The starting design is a nanobody that lies across the strands and neighbouring loops of a FimD/PapC C-terminal domain-containing protein from Escherichia coli. None of the binders here has been made or tested; all structures and binding effects are predictions.

Target sequence: VNVGNKAIITLIQKNGEPVQFGSVVTLDSENSINSSIVADQGQVYMSGLPEEDTLIAQWGEEASQKCKTNYKLQNKTAKFSELTLQCQ

Starting nanobody: QVQLVESGGGLVQAGGSLRLSCAASGFTISNYYGWWYRQAPGKEREWVAAISPSGEKTWYADSVKGRFTISRDNAKNTVYLQMNSLKPEDTAVYYCNVVRVLRGHRLKYYWGQGTQVTVSA

A model of the two together, with the target as the first chain:
């Protein structure tokens, strides 16, 4: 599942703050092992993305230490996208 | 007994270097991301660096890029932080943690207890 779309995604929490550095981002897809780490300013680089899925960002084990956001890539001819999403 | 233990901290002059180690026992870290973060008295925790399970990807906070290097030796079950060109503002307790991505997007964490780094002017 590693040859799909690529994106730089900026994740912003409900309170307006970026998702913190070091958060682990995964896809909600049942069989996905795709993951990455949030860098500064809520930015995460992801590759191997399906055209749409749910991202889950987690910075701990508690329910209050994670958020989710759906994405849908708009330009199907481009392999690289830049998105800003509210993660809730 | 499952443990994650940091070592290598100490007192060093500005401009100096330290190498921190984060050794796991009771479990194998080869499938875990490794992290270092730090916390100075009266300050919020600051994430410093992260490394992927294979060691092929690394991440750094802007405040340490070019000075700190995270690495790992999975055969020794250890994550490292090489800290060069240290500054007084790097003074903090440095913590290691590791996290594994499990089925169903669940995470399993282990946390260290920290090692003190003090950088004198």
């Amino acid at each position: 599942v590693n040859v799909g779309n690529k994106a730089i995604i900026t994740l912003i929490q409900k309170n307006g703050e970026p998702v913190q550095f070091g958060s682990v981002v995964t896809l909600d897809s049942e069989n996905s092992i795709n993951s990455s780490i949030v860098a500064d300013q809520g930015q995460v680089y992801m590759s191997g993305l399906p055209e749409e899925d749910t991202l889950i960002a987690q910075w701990g084990e508690e329910a209050s230490q994670k958020c989710k956001t759906n994405y849908k890539l708009q330009n199907k001819t481009a392999k690289f996208s830049e998105l800003t999403l509210q993660c809730q | 007994q499952v443990q994650l233990v940091e070592s290598g901290g100490g007192l060093v002059q500005a401009g100096g270097s330290l190498r921190l180690s984060c050794a796991a026992s009771g479990f194998t870290i080869s499938n875990y991301y490794g992290w270092w973060y730090r916390q100075a008295p009266g300050k919020e925790r600051e994430w410093v660096a992260a490394i992927s399970p294979s060691g092929e990807k690394t991440w750094y906070a802007d405040s340490v890029k070019g000075r700190f290097t995270i690495s790992r030796d999975n055969a020794k079950n250890t994550v490292y932080l090489q800290m060069n060109s240290l500054k007084p503002e790097d003074t903090a307790v440095y913590y290691c943690n590791v996290v594994r991505v499990l089925r169903g997007h669940r995470l399993k964490y282990y946390w260290g207890q920290g090692t003190q780094v003090t950088v004198s002017a």

Numbering runs sequentially along each chain, with no antibody scheme. The binder's Y33, W35 and W59 gather around target I37, while its framework W47 meets target Q20 and F21. In CDR3, H105 hydrogen-bonds to target D28, L107 rests on target V24 and Q58, and Y109 lies against target G60 and E61. This design is our first lead.

The W35H+Y109F mutant is set against it, and predicted binding is indistinguishable. Binder H35 keeps target I37 but gives up the tryptophan's contacts with target G22 and V24. F109 still covers target G60 and E61, though it has no hydroxyl to bond to the G60 backbone. New packing by binder W47 and A50 may offset these losses. Neither swap is kept.

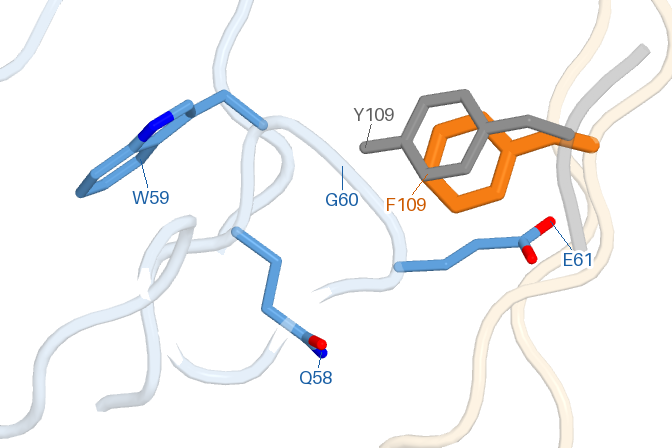
Y109F is shown beside target Q58, W59, G60 and E61, with the old side chain gray, the new one orange and the target residues blue. In every panel, a dashed line is a polar contact in that particular model; the discussion ignores those that don't recur across predictions.

If you make L107G in the current lead, predicted binding goes down sharply. The leucine lay against target V24 and Q58, and glycine has no side chain to put there. The mutant cannot be placed reliably, so the lost packing is a likely cause but only an inference.

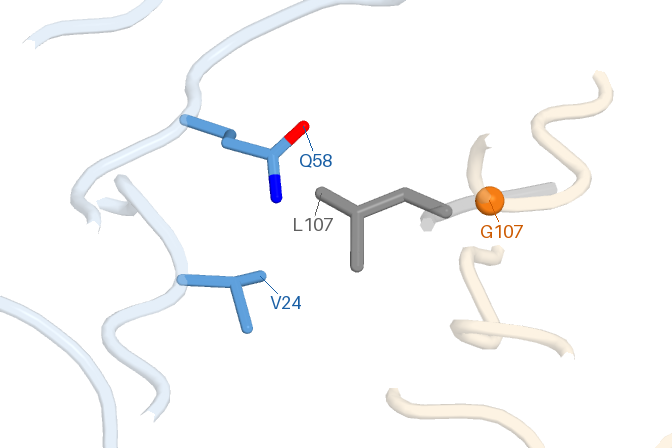
L107G is overlaid on the lead's pose, next to target V24 and Q58.

Introduce L107N and what you get is a decline in modelled binding. The asparagine stays against target Q58 and even hydrogen-bonds to it, but lets go of target V24. A new polar bond seems not to repay the loss of that hydrophobic contact.

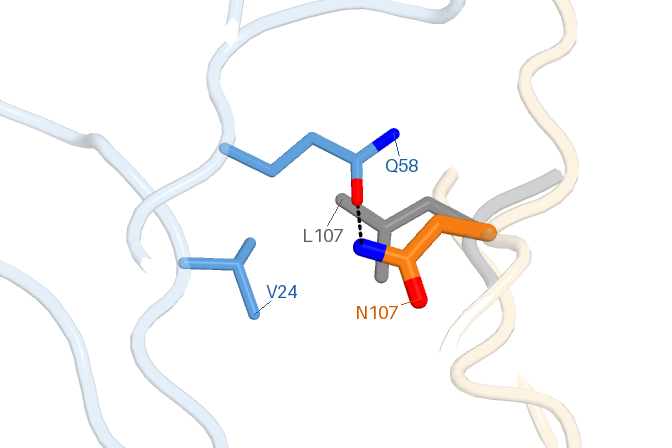
L107N is shown with target V24 and Q58.

In this binder, S52N does not appreciably alter predicted binding. Neither side chain at this CDR2 position makes a lasting contact with the target. Binder W47 picks up target G22 to no evident benefit, and the lead stays as it is.

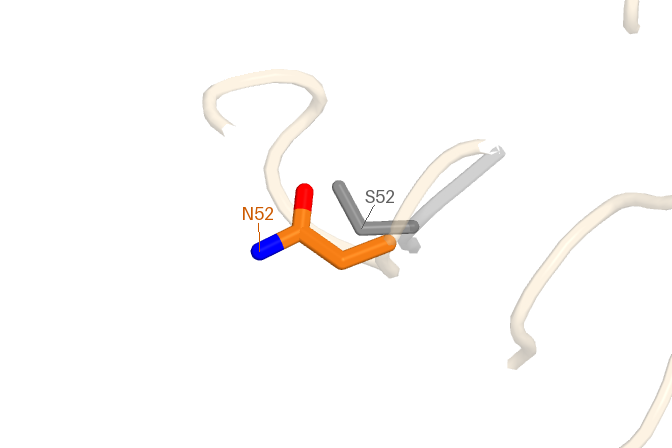
S52N is shown with no target residue near enough to draw.

Set against the current lead, V101A+L107V+K108R+Y109R is predicted to bind far more weakly. These CDR3 swaps shorten the side chains that met target T26 and V24 and replace the ring on target G60 and E61; binder K108 had no stable partner. With no trustworthy pose, we cannot apportion the blame.

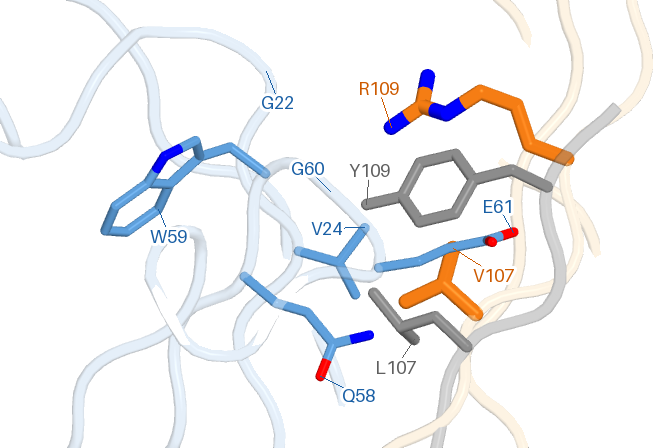
Y109R and L107V are shown with target G22, V24, Q58, W59, G60 and E61.

Make Y33N+V101A+L107F+Y109F and computed binding falls steeply. In the lead, Y33 hydrogen-bonds to target S35 and leans on target I37, and the other three positions all supply CDR3 contacts. Disturbing both loops at once may be too much, but the new arrangement is uncertain and no swap is isolated.

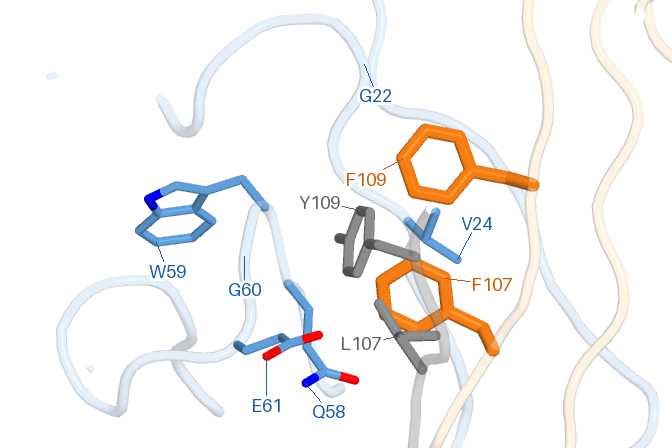
L107F and Y109F appear beside target G22, V24, Q58, W59, G60 and E61.

Introducing Y33W brings a decline in predicted binding. Tryptophan keeps this CDR1 position aromatic, but it is bulkier and lacks the tyrosine hydroxyl. It may fit less well between target S35 and I37, although its own contacts cannot be assigned.

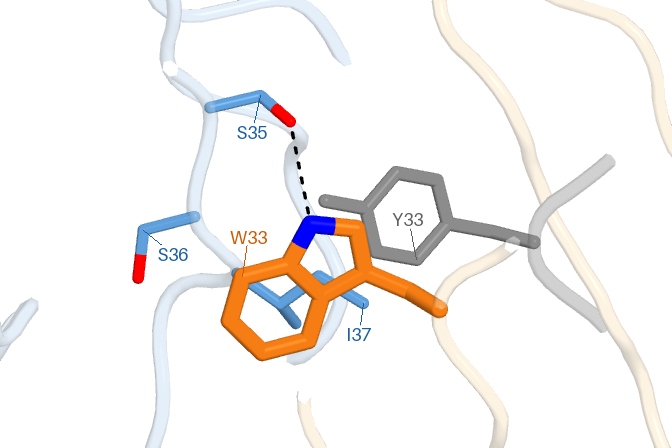
Y33W is shown with target S35, S36 and I37.

Y109K reduces modelled binding. You might expect lysine to pair with target E61, but no dependable pose emerges. The tyrosine lay against target G60 and E61, and a flexible charged chain is probably a poor substitute for a ring over the exposed backbone of a glycine.

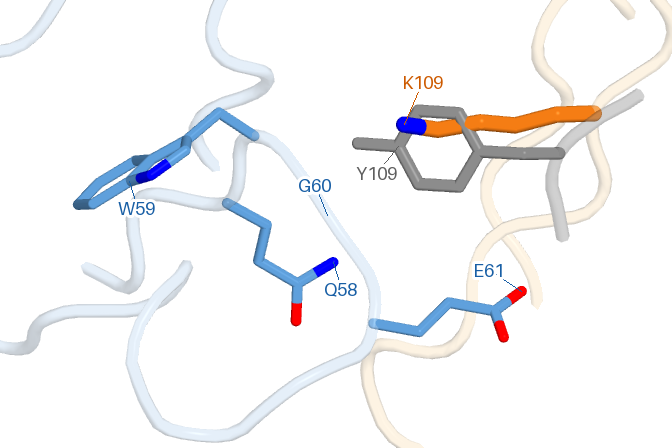
Y109K is shown with target Q58, W59, G60 and E61.

When A50G is compared with the current lead, its predicted binding is far inferior. This CDR2 alanine only grazes target I37, and the mutant has no settled pose, so the contacts hardly explain so large a loss. Glycine might loosen the binder's own strand.

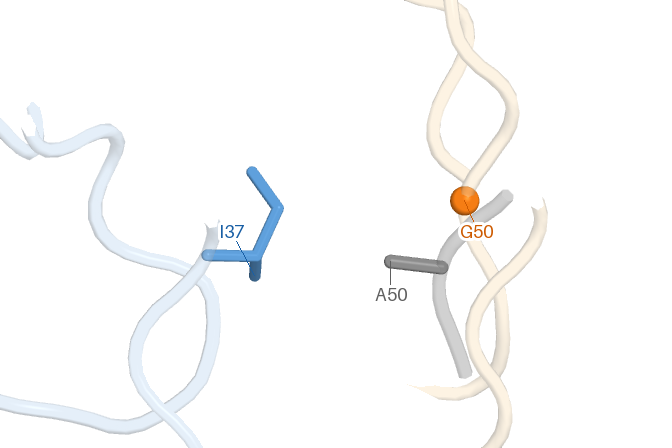
A50G is shown next to target I37.

If you make A50M+Y109K, expected binding drops a long way. The lysine, already unfavorable alone, removes the ring from target G60 and E61. The larger loss here suggests that methionine adds a cost, perhaps by crowding target I37, but the complex is too uncertain to confirm that.

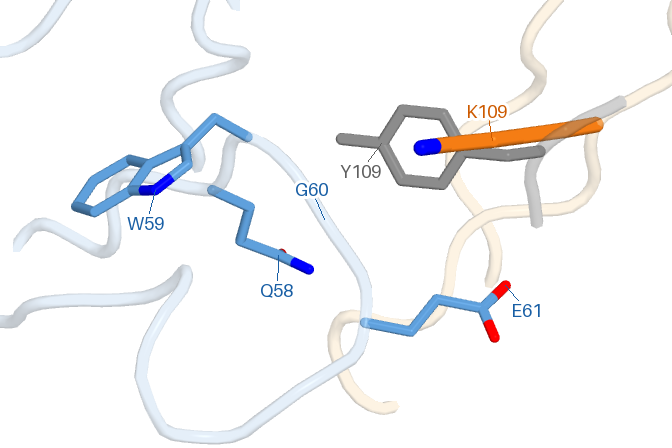
The Y109K swap of this pair is shown with target Q58, W59, G60 and E61.

Put in L107E and you get a large decline in predicted binding. There is no reliable placement, but a carboxylate would be costly to bury where leucine covered target V24. Together with the glycine and asparagine results, this points to a need for hydrophobic bulk at binder position 107.

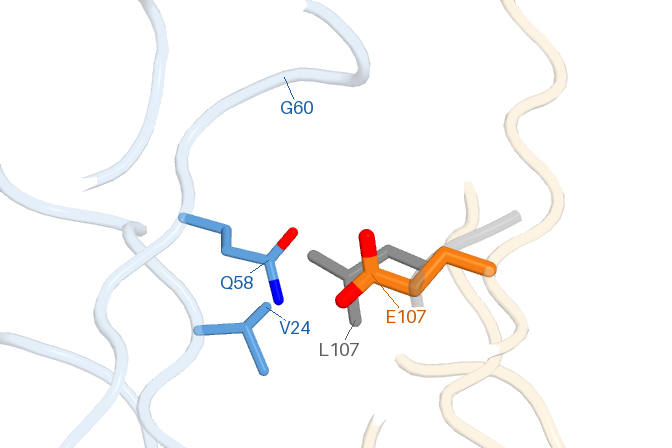
L107E is overlaid on the lead's pose, with target V24, Q58 and G60.

In this binder, N31D+S52D+S54D+V99L reduces computed binding. The three CDR1 and CDR2 positions make no persistent target contact before or after. In CDR3, L99 presses on target V24, which the valine only brushed, while binder L107 loses V24 and Y109 loses its packing on target G60. The larger residue may be displacing its neighbours, though the added negative charge could also matter.

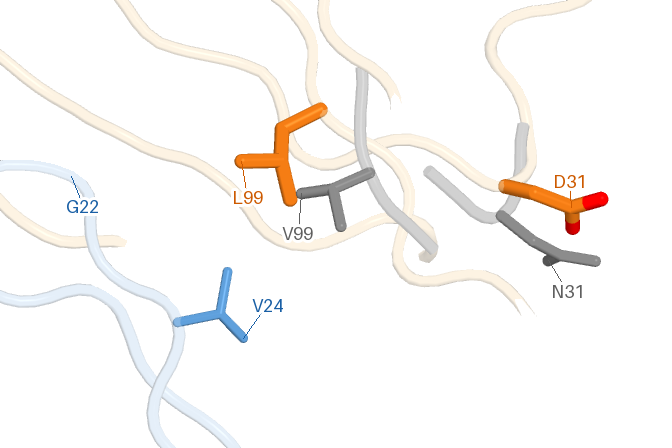
V99L and N31D are shown with target G22 and V24.

The L107H+Y109R mutant is set against the current lead, still the starting design, and its predicted binding is inferior. More polar side chains replace both the leucine on target V24 and the ring on target G60. Their new contacts are unresolved, but the result agrees with the single swaps at these positions.

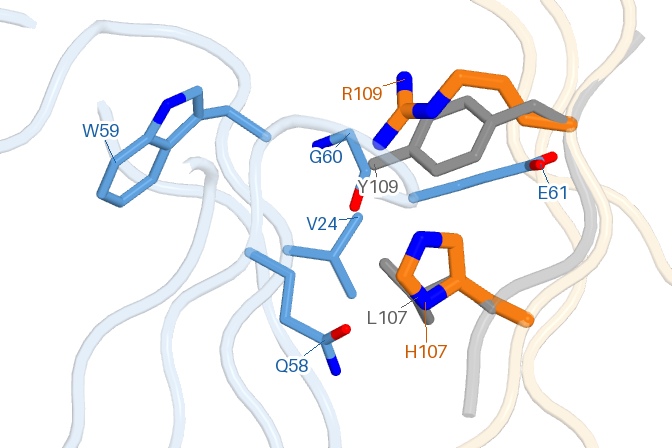
Y109R and L107H are overlaid on the lead's pose, beside target V24, Q58, W59, G60 and E61.

If you make K57R+Y109W, predicted binding goes up. In CDR2, where the lysine had no steady partner, R57 hydrogen-bonds to target S36 and lies against target Y45. W109 gives up the bond to the target G60 backbone but spreads over target W59 as well as G60 and E61. Binder W111 also gains a hydrogen bond to target E61, while binder W47 loses one to target F21. Either swap could be responsible, and both are carried forward.

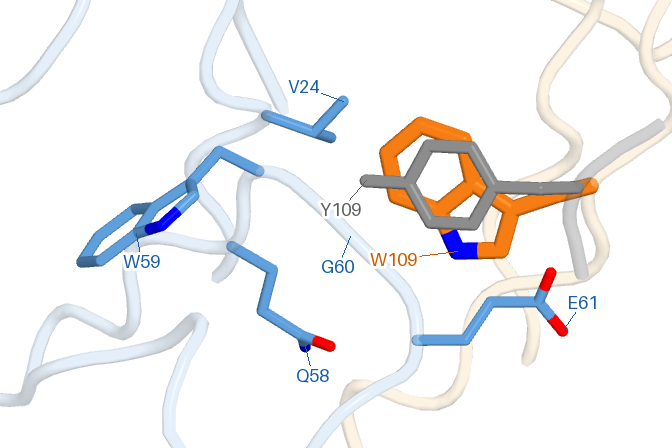
Y109W is shown with target V24, Q58, W59, G60 and E61.

Introduce S30R+N31D+Y32H+S52D into this new lead and you get an improvement in modelled binding. None of these CDR1 and CDR2 positions holds a target contact before or after, and binder V101 actually loses target T26, so the contacts do not explain the gain. All four swaps join the current lead.

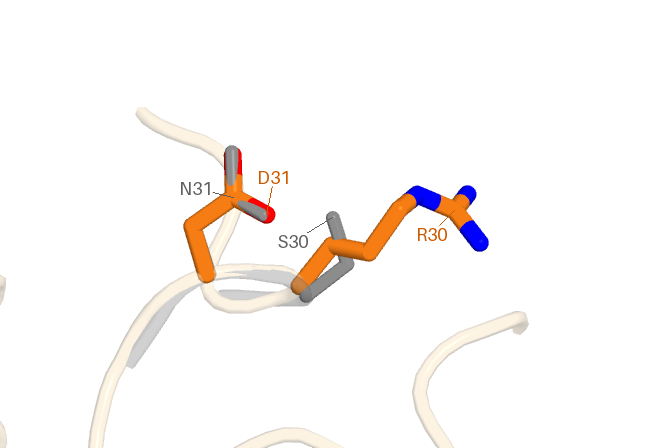
S30R and N31D are shown with no target residue close enough to draw.

On that background, V99A greatly boosts predicted binding. Neither valine nor alanine engages the target steadily here, but binder W47 gains packing on target W59 and binder D62 on target D40, while binder W35 loses its packing on target G22. A smaller residue at the base of CDR3 may let the surrounding surface settle, which would also fit the decline in the mutant containing V99L. The swap is kept.

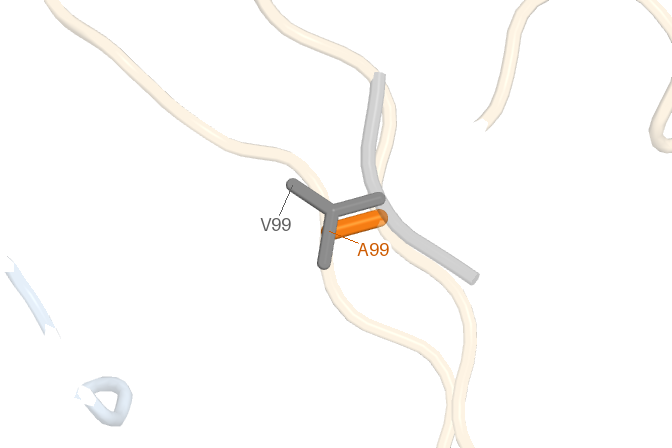
V99A is shown with no target residue within drawing range.

The best design is therefore S30R+N31D+Y32H+S52D+K57R+V99A+Y109W, which has a confidently modelled interface and is predicted to bind far better than the start.

Its sequence is: QVQLVESGGGLVQAGGSLRLSCAASGFTIRDHYGWWYRQAPGKEREWVAAIDPSGERTWYADSVKGRFTISRDNAKNTVYLQMNSLKPEDTAVYYCNVARVLRGHRLKWYWGQGTQVTVSA

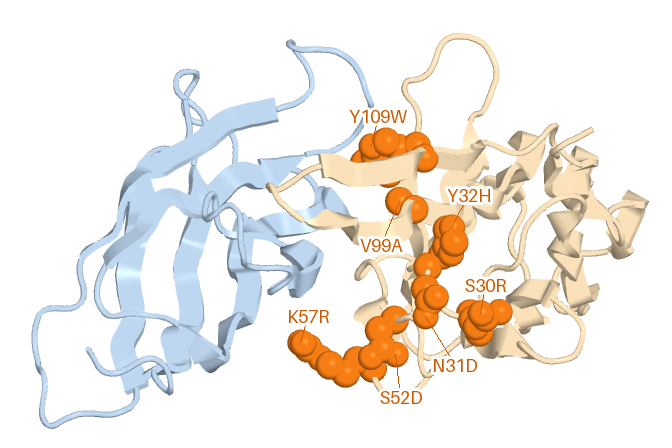
The whole final complex is shown with the target pale blue, the binder pale orange and the side chains that differ from the start as orange spheres.

Against this target, the predictions favor a broad aromatic face with hydrogen bonds around it. Binder Y33, W35 and W59 enclose target I37, with Y33 also bonding to target S35, and binder W47 covers target F21, G22 and W59. In CDR3, H105 bonds to target D28 and Q58, though it was never varied. Position 107 does best with leucine against target V24, and position 109 with a large ring along target Q58 to E61, where the tyrosine hydroxyl appears dispensable.

Beside these contacts, the predictions favor alanine at binder positions 50 and 99. Arginine at 57 and the swaps at 30, 31, 32 and 52 are less certain guides, since they arrive in groups and none holds a steady contact in the final complex. The changes to avoid are glycine or polar residues at 107, a flexible positive side chain at 109, tryptophan at 33, glycine at 50, and probably extra bulk at 50 or 99.